# A nanobody against Megasphaera thioredoxin

The surface this nanobody is modelled to cover on Megasphaera thioredoxin consists mostly of loops, with a little helix. It takes in the Trp-Cys-Gly-Pro stretch of the redox active site and its surroundings.

Target sequence: MEYKFTSDNFQQEVLESKEPVMIDFYADWCGPCQMMGPVVANFAEEYAGKVKIGKVNTDAEPQLAKDYQVMSIPNFVFIKDGKVVDQAIGAVSADALKEKLDALL

Starting nanobody: EVQLVESGGGLVQAGGSLRLFCAASGFTYDKYDDAWLRQAPGKRREWVALIDDDGRTRYAKSVKDRFTISRDNAKNTVSLQMNSLKPEDTAIYFCAKAAKFPGYYLVSWGQGTQVTVSS

In silico complex, binder last:
């Protein structure tokens, strides 16, 4: 089950995470974002205990989107030890996303 | 670097008209879809209008037949003609571009352009 990251929980759930984190920045009106939903949900189950996978609604959390300079959605930001280590822009293939997730391990 | 800058907003009485403009830099061709979004006070951003790379247009139900999206490729600008404005059209308006492969929207998190419709 993927996490819901918000300004209220971001420090604890993302910045202080012992596991690497993947953030899916999205919006409800964004068709390509919605197409990635099942792919991200499957990875959240596959990588449970290895990579913390969650999503940020950019319309609900515009400051978080600005803080990470998210100018395109869907945007997948990969964080290790509280720092951005990689990014994938757009509705990329499941294989492309898996490659980046594995690189966190 | 790609930048999207909205302009043309202002205060207008109900029934009036405004034309918004979106200037894009960092793009040199017309292969993107263009869109307008808006965010009313206390609400999440919503889709308003889209013009695809073939020039086909689509509109939100609430603005259909009152708003017209258009593109000027020579100036690399997108505009939104808003007619018969209503108080419920009051919002900050934002432009966006969309790519197909991989699919994404390029959006502005900046100021947008404020449209205020008084009754």
């Amino acid at each position: 089950m993927e996490y819901k990251f918000t300004s209220d929980n971001f420090q604890q759930e993302v910045l202080e995470s012992k596991e690497p984190v993947m953030i899916d920045f999205y919006a409800d009106w964004c068709g390509p974002c919605q197409m990635m939903g099942p792919v991200v949900a499957n990875f959240a189950e596959e990588y449970a205990g290895k990579v913390k996978i969650g999503k940020v609604n950019t319309d609900a959390e515009p400051q978080l989107a600005k803080d990470y300079q998210v100018m395109s959605i869907p945007n997948f930001v990969f964080i290790k030890d509280g720092k951005v280590v990689d990014q994938a822009i757009g509705a990329v293939s499941a294989d492309a996303l898996k490659e980046k997730l594995d690189a966190l391990l | 670097e790609v930048q999207l800058v909205e302009s043309g907003g202002g205060l207008v009485q109900a029934g009036g008209s405004l034309r918004l403009f979106c200037a894009a830099s960092g793009f040199t061709y017309d292969k993107y879809d263009d869109a307008w979004l808006r965010q009313a006070p206390g609400k999440r951003r919503e889709w308003v209008a889209l013009i695809d790379d073939d020039g086909r247009t689509r509109y939100a139900k609430s603005v259909k037949d009152r708003f017209t999206i258009s593109r000027d490729n020579a100036k690399n600008t997108v505009s939104l003609q808003m007619n018969s404005l209503k108080p419920e059209d009051t919002a900050i308006y934002f432009c966006a571009k969309a790519a197909k492969f991989p699919g994404y929207y390029l959006v502005s998190w900046g100021q947008g352009t404020q449209v205020t419709v008084s009754s």

Every structure and every effect on binding here is computed rather than measured, a judgment drawn from a predicted interface. Numbering runs sequentially along each chain and follows no antibody scheme. Each design makes one swap in the incumbent, the best sequence so far. The first incumbent is the starting nanobody, which has no reliable placement on the target.

1. Q: The binder's Gly103, in the CDR3 loop, has no dependable contacts to begin with. Does G103I help or harm binding? A: It harms predicted binding, and glycine stays. The nanobody's placement remains uncertain, so contacts cannot explain the decline.

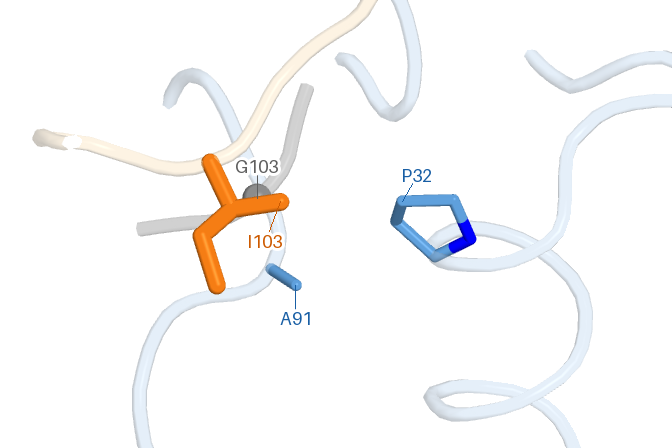
G103I near target Pro32 and Ala91, with the old side chain in gray, the new one in orange and target residues in blue. These views use one predicted model apiece and draw its polar contacts as dashes; the text counts only contacts that most of the models share.

2. Q: The binder's Leu106, also in CDR3, likewise has no settled partner. Does L106R improve recognition of the target? A: Yes, predicted recognition improves greatly, and this design becomes the incumbent. The nanobody now takes a definite position, yet Arg106 only grazes target Met71 and Ser72. Such light contact does not explain so large a gain.

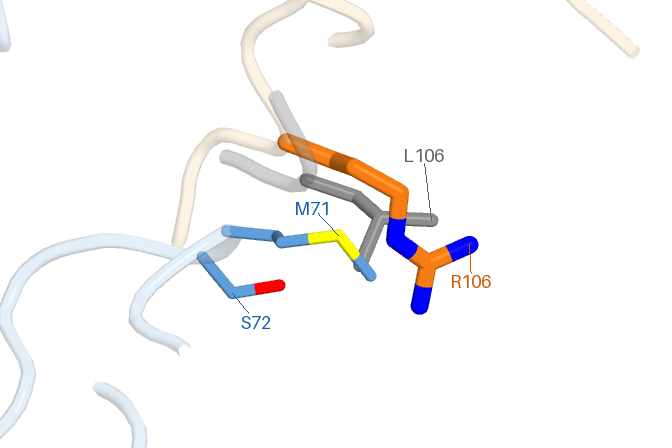
L106R beside target Met71 and Ser72.

3. Q: In CDR3, Tyr105 rests against target Cys30 and Pro32 and shares a backbone hydrogen bond with Ile73. Does Y105F hurt binding? A: No, predicted binding is essentially unchanged, and tyrosine stays. Phenylalanine keeps those contacts and also reaches target Trp29, which suggests that the hydroxyl is dispensable.

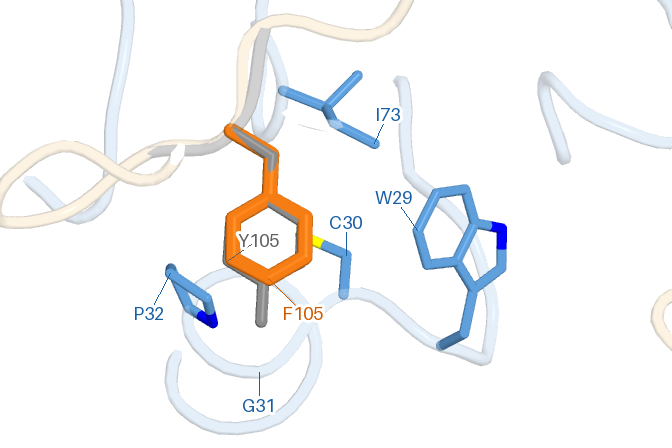
Y105F with target Trp29, Cys30, Pro32 and Ile73.

4. Q: Its CDR3 neighbour Tyr104 leans on target Ser72. Would the Y104P variant bind more weakly than the incumbent, or more strongly? A: More weakly, by prediction, so the swap is dropped. Proline touches target Ser72 and Ile89, and binder Tyr105 gains contacts with Trp29 and Ile73. However, binder Gly103 loses its backbone hydrogen bond to target Ala91, while binder Asp33 and Arg45 part from target Trp29 and Pro62, respectively. Proline's ring may restrict the backbone in a way that suits this loop poorly.

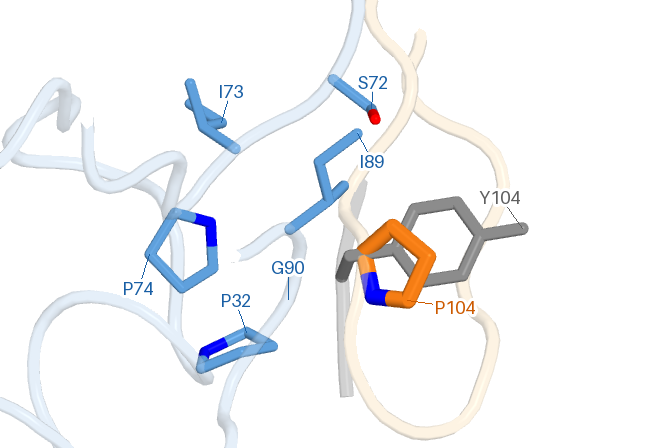
Y104P with target Ser72, Ile73 and Ile89.

5. Q: The binder's Gly103 hydrogen-bonds to target Ala91, backbone to backbone. Would one expect G103V to bind less well than the incumbent? A: No, comparable binding is expected, and glycine stays. Valine preserves the bond and adds nonpolar contact with Ala91, apparently to little benefit.

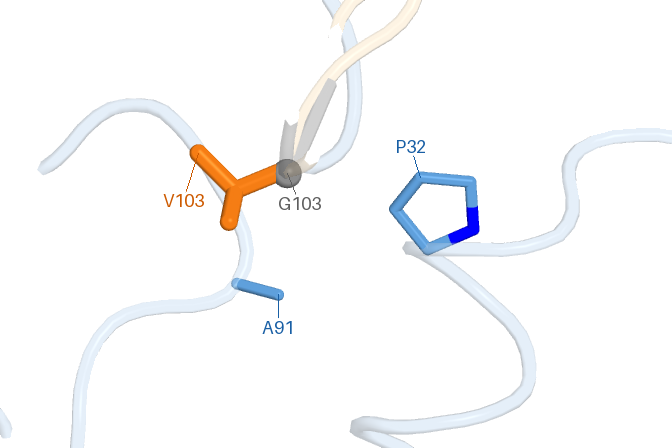
G103V near target Pro32 and Ala91.

6. Q: The binder's Arg106 lightly brushes target Met71 and Ser72. Does R106V help or harm binding? A: It harms predicted binding badly, so arginine stays. Valine meets target Gly90, and the nanobody shifts. Binder Asp33 and Ala35 lose target Trp29, and binder Leu37 moves from Asp59 to Trp29. Binder Arg45 and Trp109 settle against target Asp59 and Met71, respectively. Arginine may favor the incumbent's orientation in a way that the short, branched valine cannot.

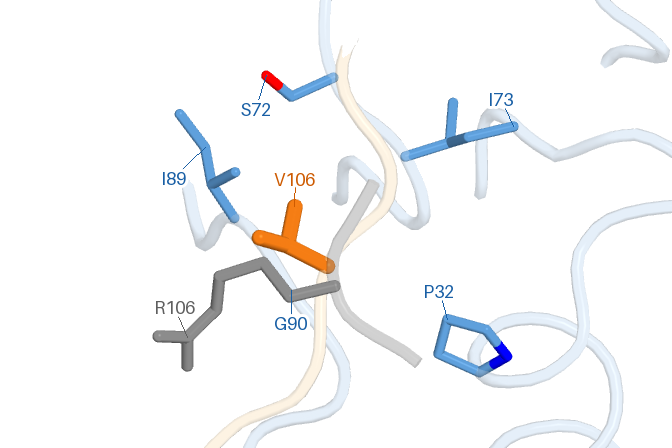
R106V with target Ser72, Ile73 and Gly90, the old binder laid onto the new pose.

7. Q: The binder's Gly103 meets target Ala91 through its backbone. Does G103D improve recognition? A: No, predicted recognition is unaffected, and the incumbent stands. Aspartate keeps the hydrogen bond, and binder Tyr105 picks up target Trp29. The negative charge seems tolerated, perhaps because the bond needs no side chain.

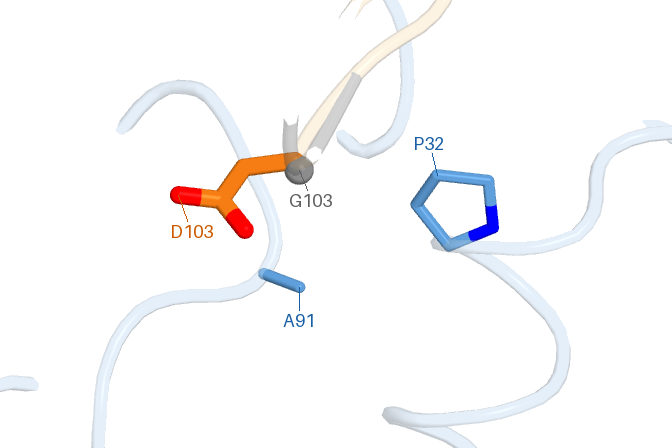
G103D near target Pro32 and Ala91.

8. Q: The binder's Arg106 sits just within reach of target Met71 and Ser72. Does R106Y hurt binding? A: Yes, it hurts predicted binding severely, and arginine is retained. With tyrosine, the nanobody can no longer be placed reliably. Leucine, valine and tyrosine all fall well short here, so arginine's charge or flexible reach may matter more than bulk.

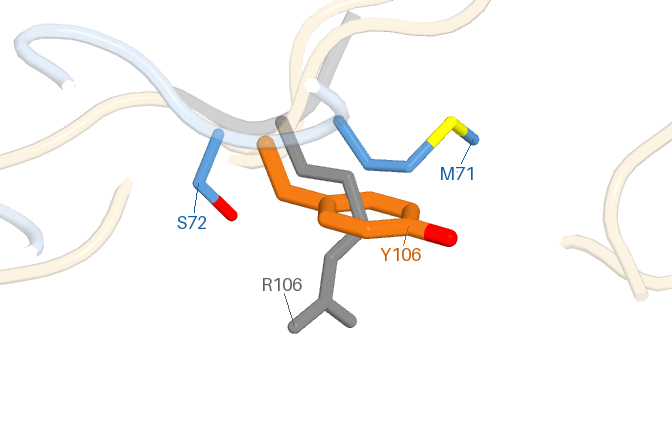
R106Y beside target Met71 and Ser72.

9. Q: In CDR2, Asp54 makes no consistent contact with the target. Would the D54Y variant bind more weakly than the incumbent, or more strongly? A: Probably neither, as the predictions are roughly equal, and aspartate stays. Tyrosine finds no lasting partner either, so this position probably lies outside the interface.

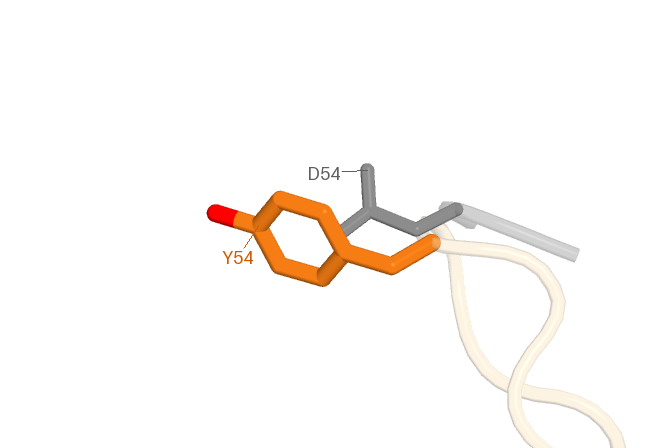
D54Y, with no target residue close enough to be drawn.

10. Q: In CDR3, Val107 nestles against target Trp29 and Ile73 and forms a backbone hydrogen bond with Met71. Would one expect V107I to bind less well than the incumbent? A: No, better binding is expected, and V107I joins L106R in the new incumbent. Isoleucine keeps the same partners and the same bond. Its extra carbon plausibly fills the hydrophobic space between Trp29 and Ile73 more snugly.

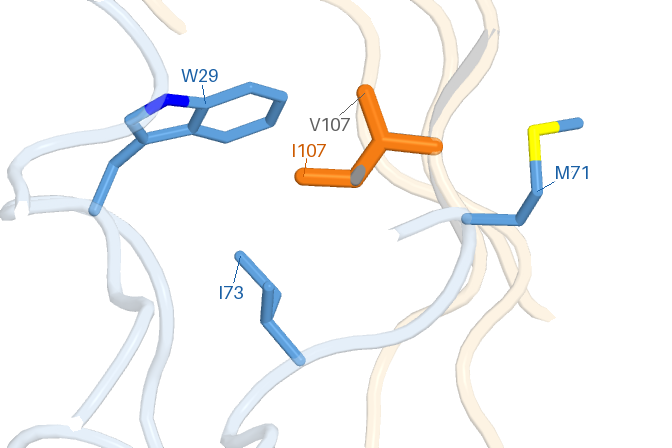
V107I with target Trp29, Met71 and Ile73.

11. Q: In this incumbent, Gly103 still bonds to the backbone of target Ala91. Does G103N help or harm binding? A: Neither, really, according to the prediction, so glycine remains. Asparagine makes the same backbone bond, and its amide gains no partner.

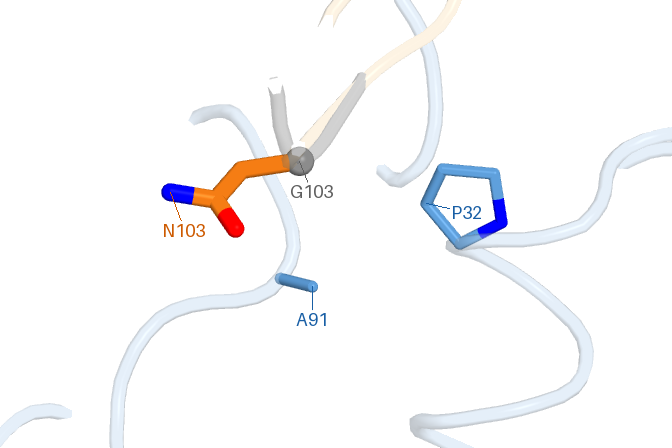
G103N near target Pro32 and Ala91.

12. Q: The binder's Ile107 lies against target Trp29 and Ile73, with its backbone bonded to Met71. Does I107W improve recognition? A: No, predicted recognition worsens sharply, and isoleucine stays. Tryptophan touches target Trp29 and Thr58 but gives up Ile73 and the Met71 bond, while binder Asp33 loses Trp29. The double ring is probably too large for a space that accommodates valine or isoleucine.

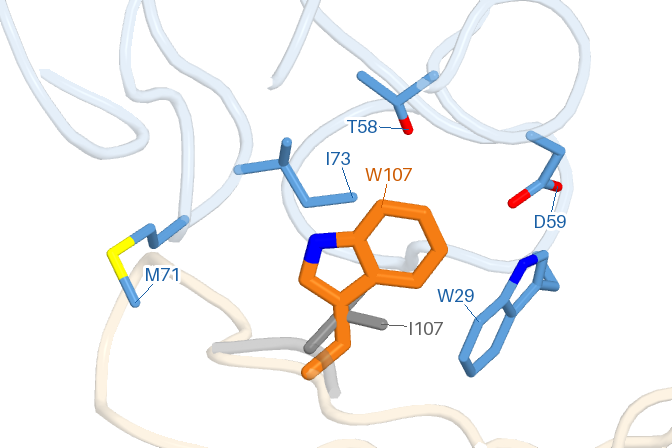
I107W with target Trp29, Thr58, Met71 and Ile73.

13. Q: In CDR1, Ala35 sits against target Trp29. Does A35W hurt binding? A: Yes, predicted binding suffers greatly, and alanine stays. The nanobody loses any dependable placement, leaving no new contacts to inspect. A likely reason is that the bulky side chain takes up room that the target's own tryptophan needs.

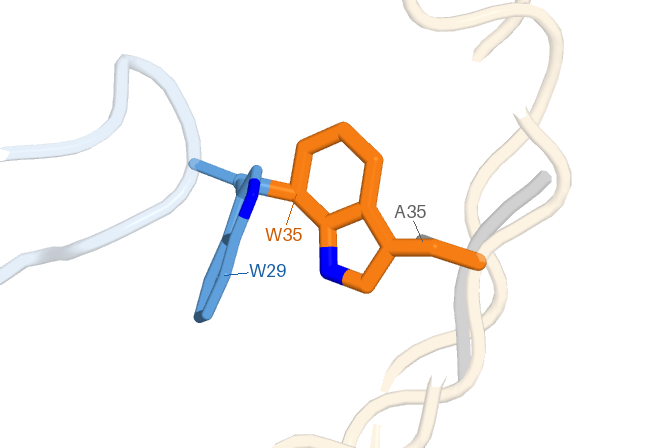
A35W beside target Trp29.

14. Q: In CDR2, Leu50 also touches target Trp29. Would the L50Y variant bind more weakly than the incumbent, or more strongly? A: Probably neither, since modelled binding is about equal, and leucine stays. Tyrosine keeps the contact, binder Arg58 now touches Trp29 and hydrogen-bonds to its backbone, and binder Tyr104 reaches target Ile89. Meanwhile, binder Asp33, Ala35 and Ala96 lose Trp29, so the gains and losses may cancel.

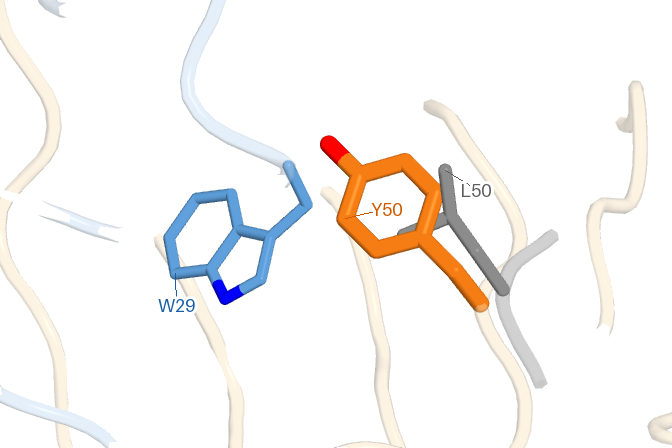
L50Y beside target Trp29.

15. Q: The binder's Tyr104 rests on target Ser72. Would one expect Y104V to bind less well than the incumbent? A: No, similar binding is expected, and the incumbent holds. Valine keeps target Ser72 and adds Gly90. The aromatic ring appears unnecessary, which supports the idea that proline's problem lies in the backbone.

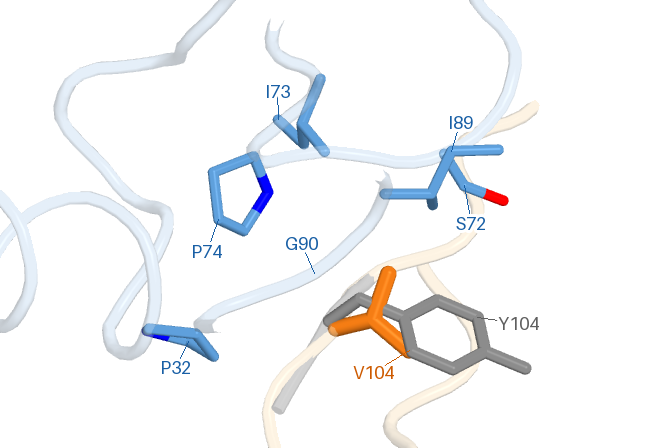
Y104V with target Ser72, Ile89 and Gly90.

16. Q: The binder's Tyr105 covers target Cys30 and Pro32 and bonds to Ile73 through its backbone. Does Y105Q hurt binding? A: No, computed binding is essentially unchanged, and tyrosine stays. Glutamine preserves these contacts and adds a hydrogen bond to the backbone of target Gly31. That bond may compensate for the lost ring, or the backbone pairing may simply matter most.

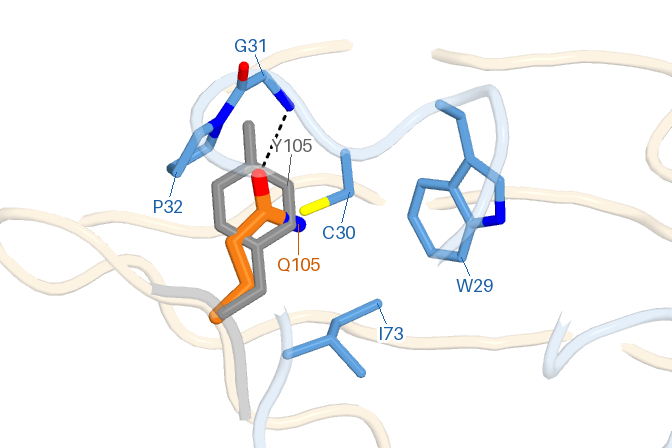
Y105Q with target Cys30, Gly31, Pro32 and Ile73.

The best design overall is L106R+V107I. It is predicted to bind far better than the starting nanobody, and its interface is modelled with moderate confidence.

Final nanobody: EVQLVESGGGLVQAGGSLRLFCAASGFTYDKYDDAWLRQAPGKRREWVALIDDDGRTRYAKSVKDRFTISRDNAKNTVSLQMNSLKPEDTAIYFCAKAAKFPGYYRISWGQGTQVTVSS

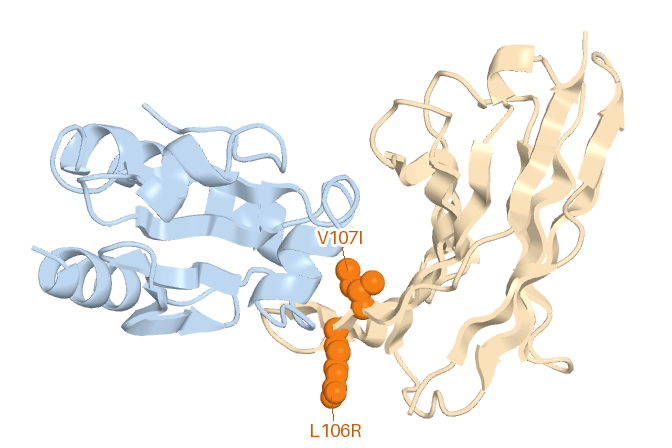
The whole final complex, with the target in pale blue, the binder in pale orange and the side chains of L106R+V107I as orange spheres.

So what does this thioredoxin want from a binder? The predictions favor a close fit around target Trp29, supplied here by binder Asp33, Ala35, Leu50, Ala96, Ala98 and Ile107. They also favor a CDR3 that pairs with the target's backbone, linking binder positions 103, 105 and 107 to Ala91, Ile73 and Met71, respectively.

The nanobody's framework extends the interface. Its Arg44 forms salt bridges with target Asp8 and Glu61, while its Leu37 and Arg45 engage target Asp59, although no swap tests these positions.

For side chains, the predictions favor arginine at 106, for reasons its contacts leave unclear, along with a medium-sized, branched hydrophobic residue at 107, where isoleucine beats valine, and a small residue at 35. With Arg106 present, positions 50, 54, 103, 104 and 105 accept some variety without gain. The swaps to avoid, on these predictions, are tryptophan at 35 or 107, proline at 104, and leucine, valine or tyrosine at 106. Isoleucine at 103 is also disfavored, though it is tried only in the starting nanobody.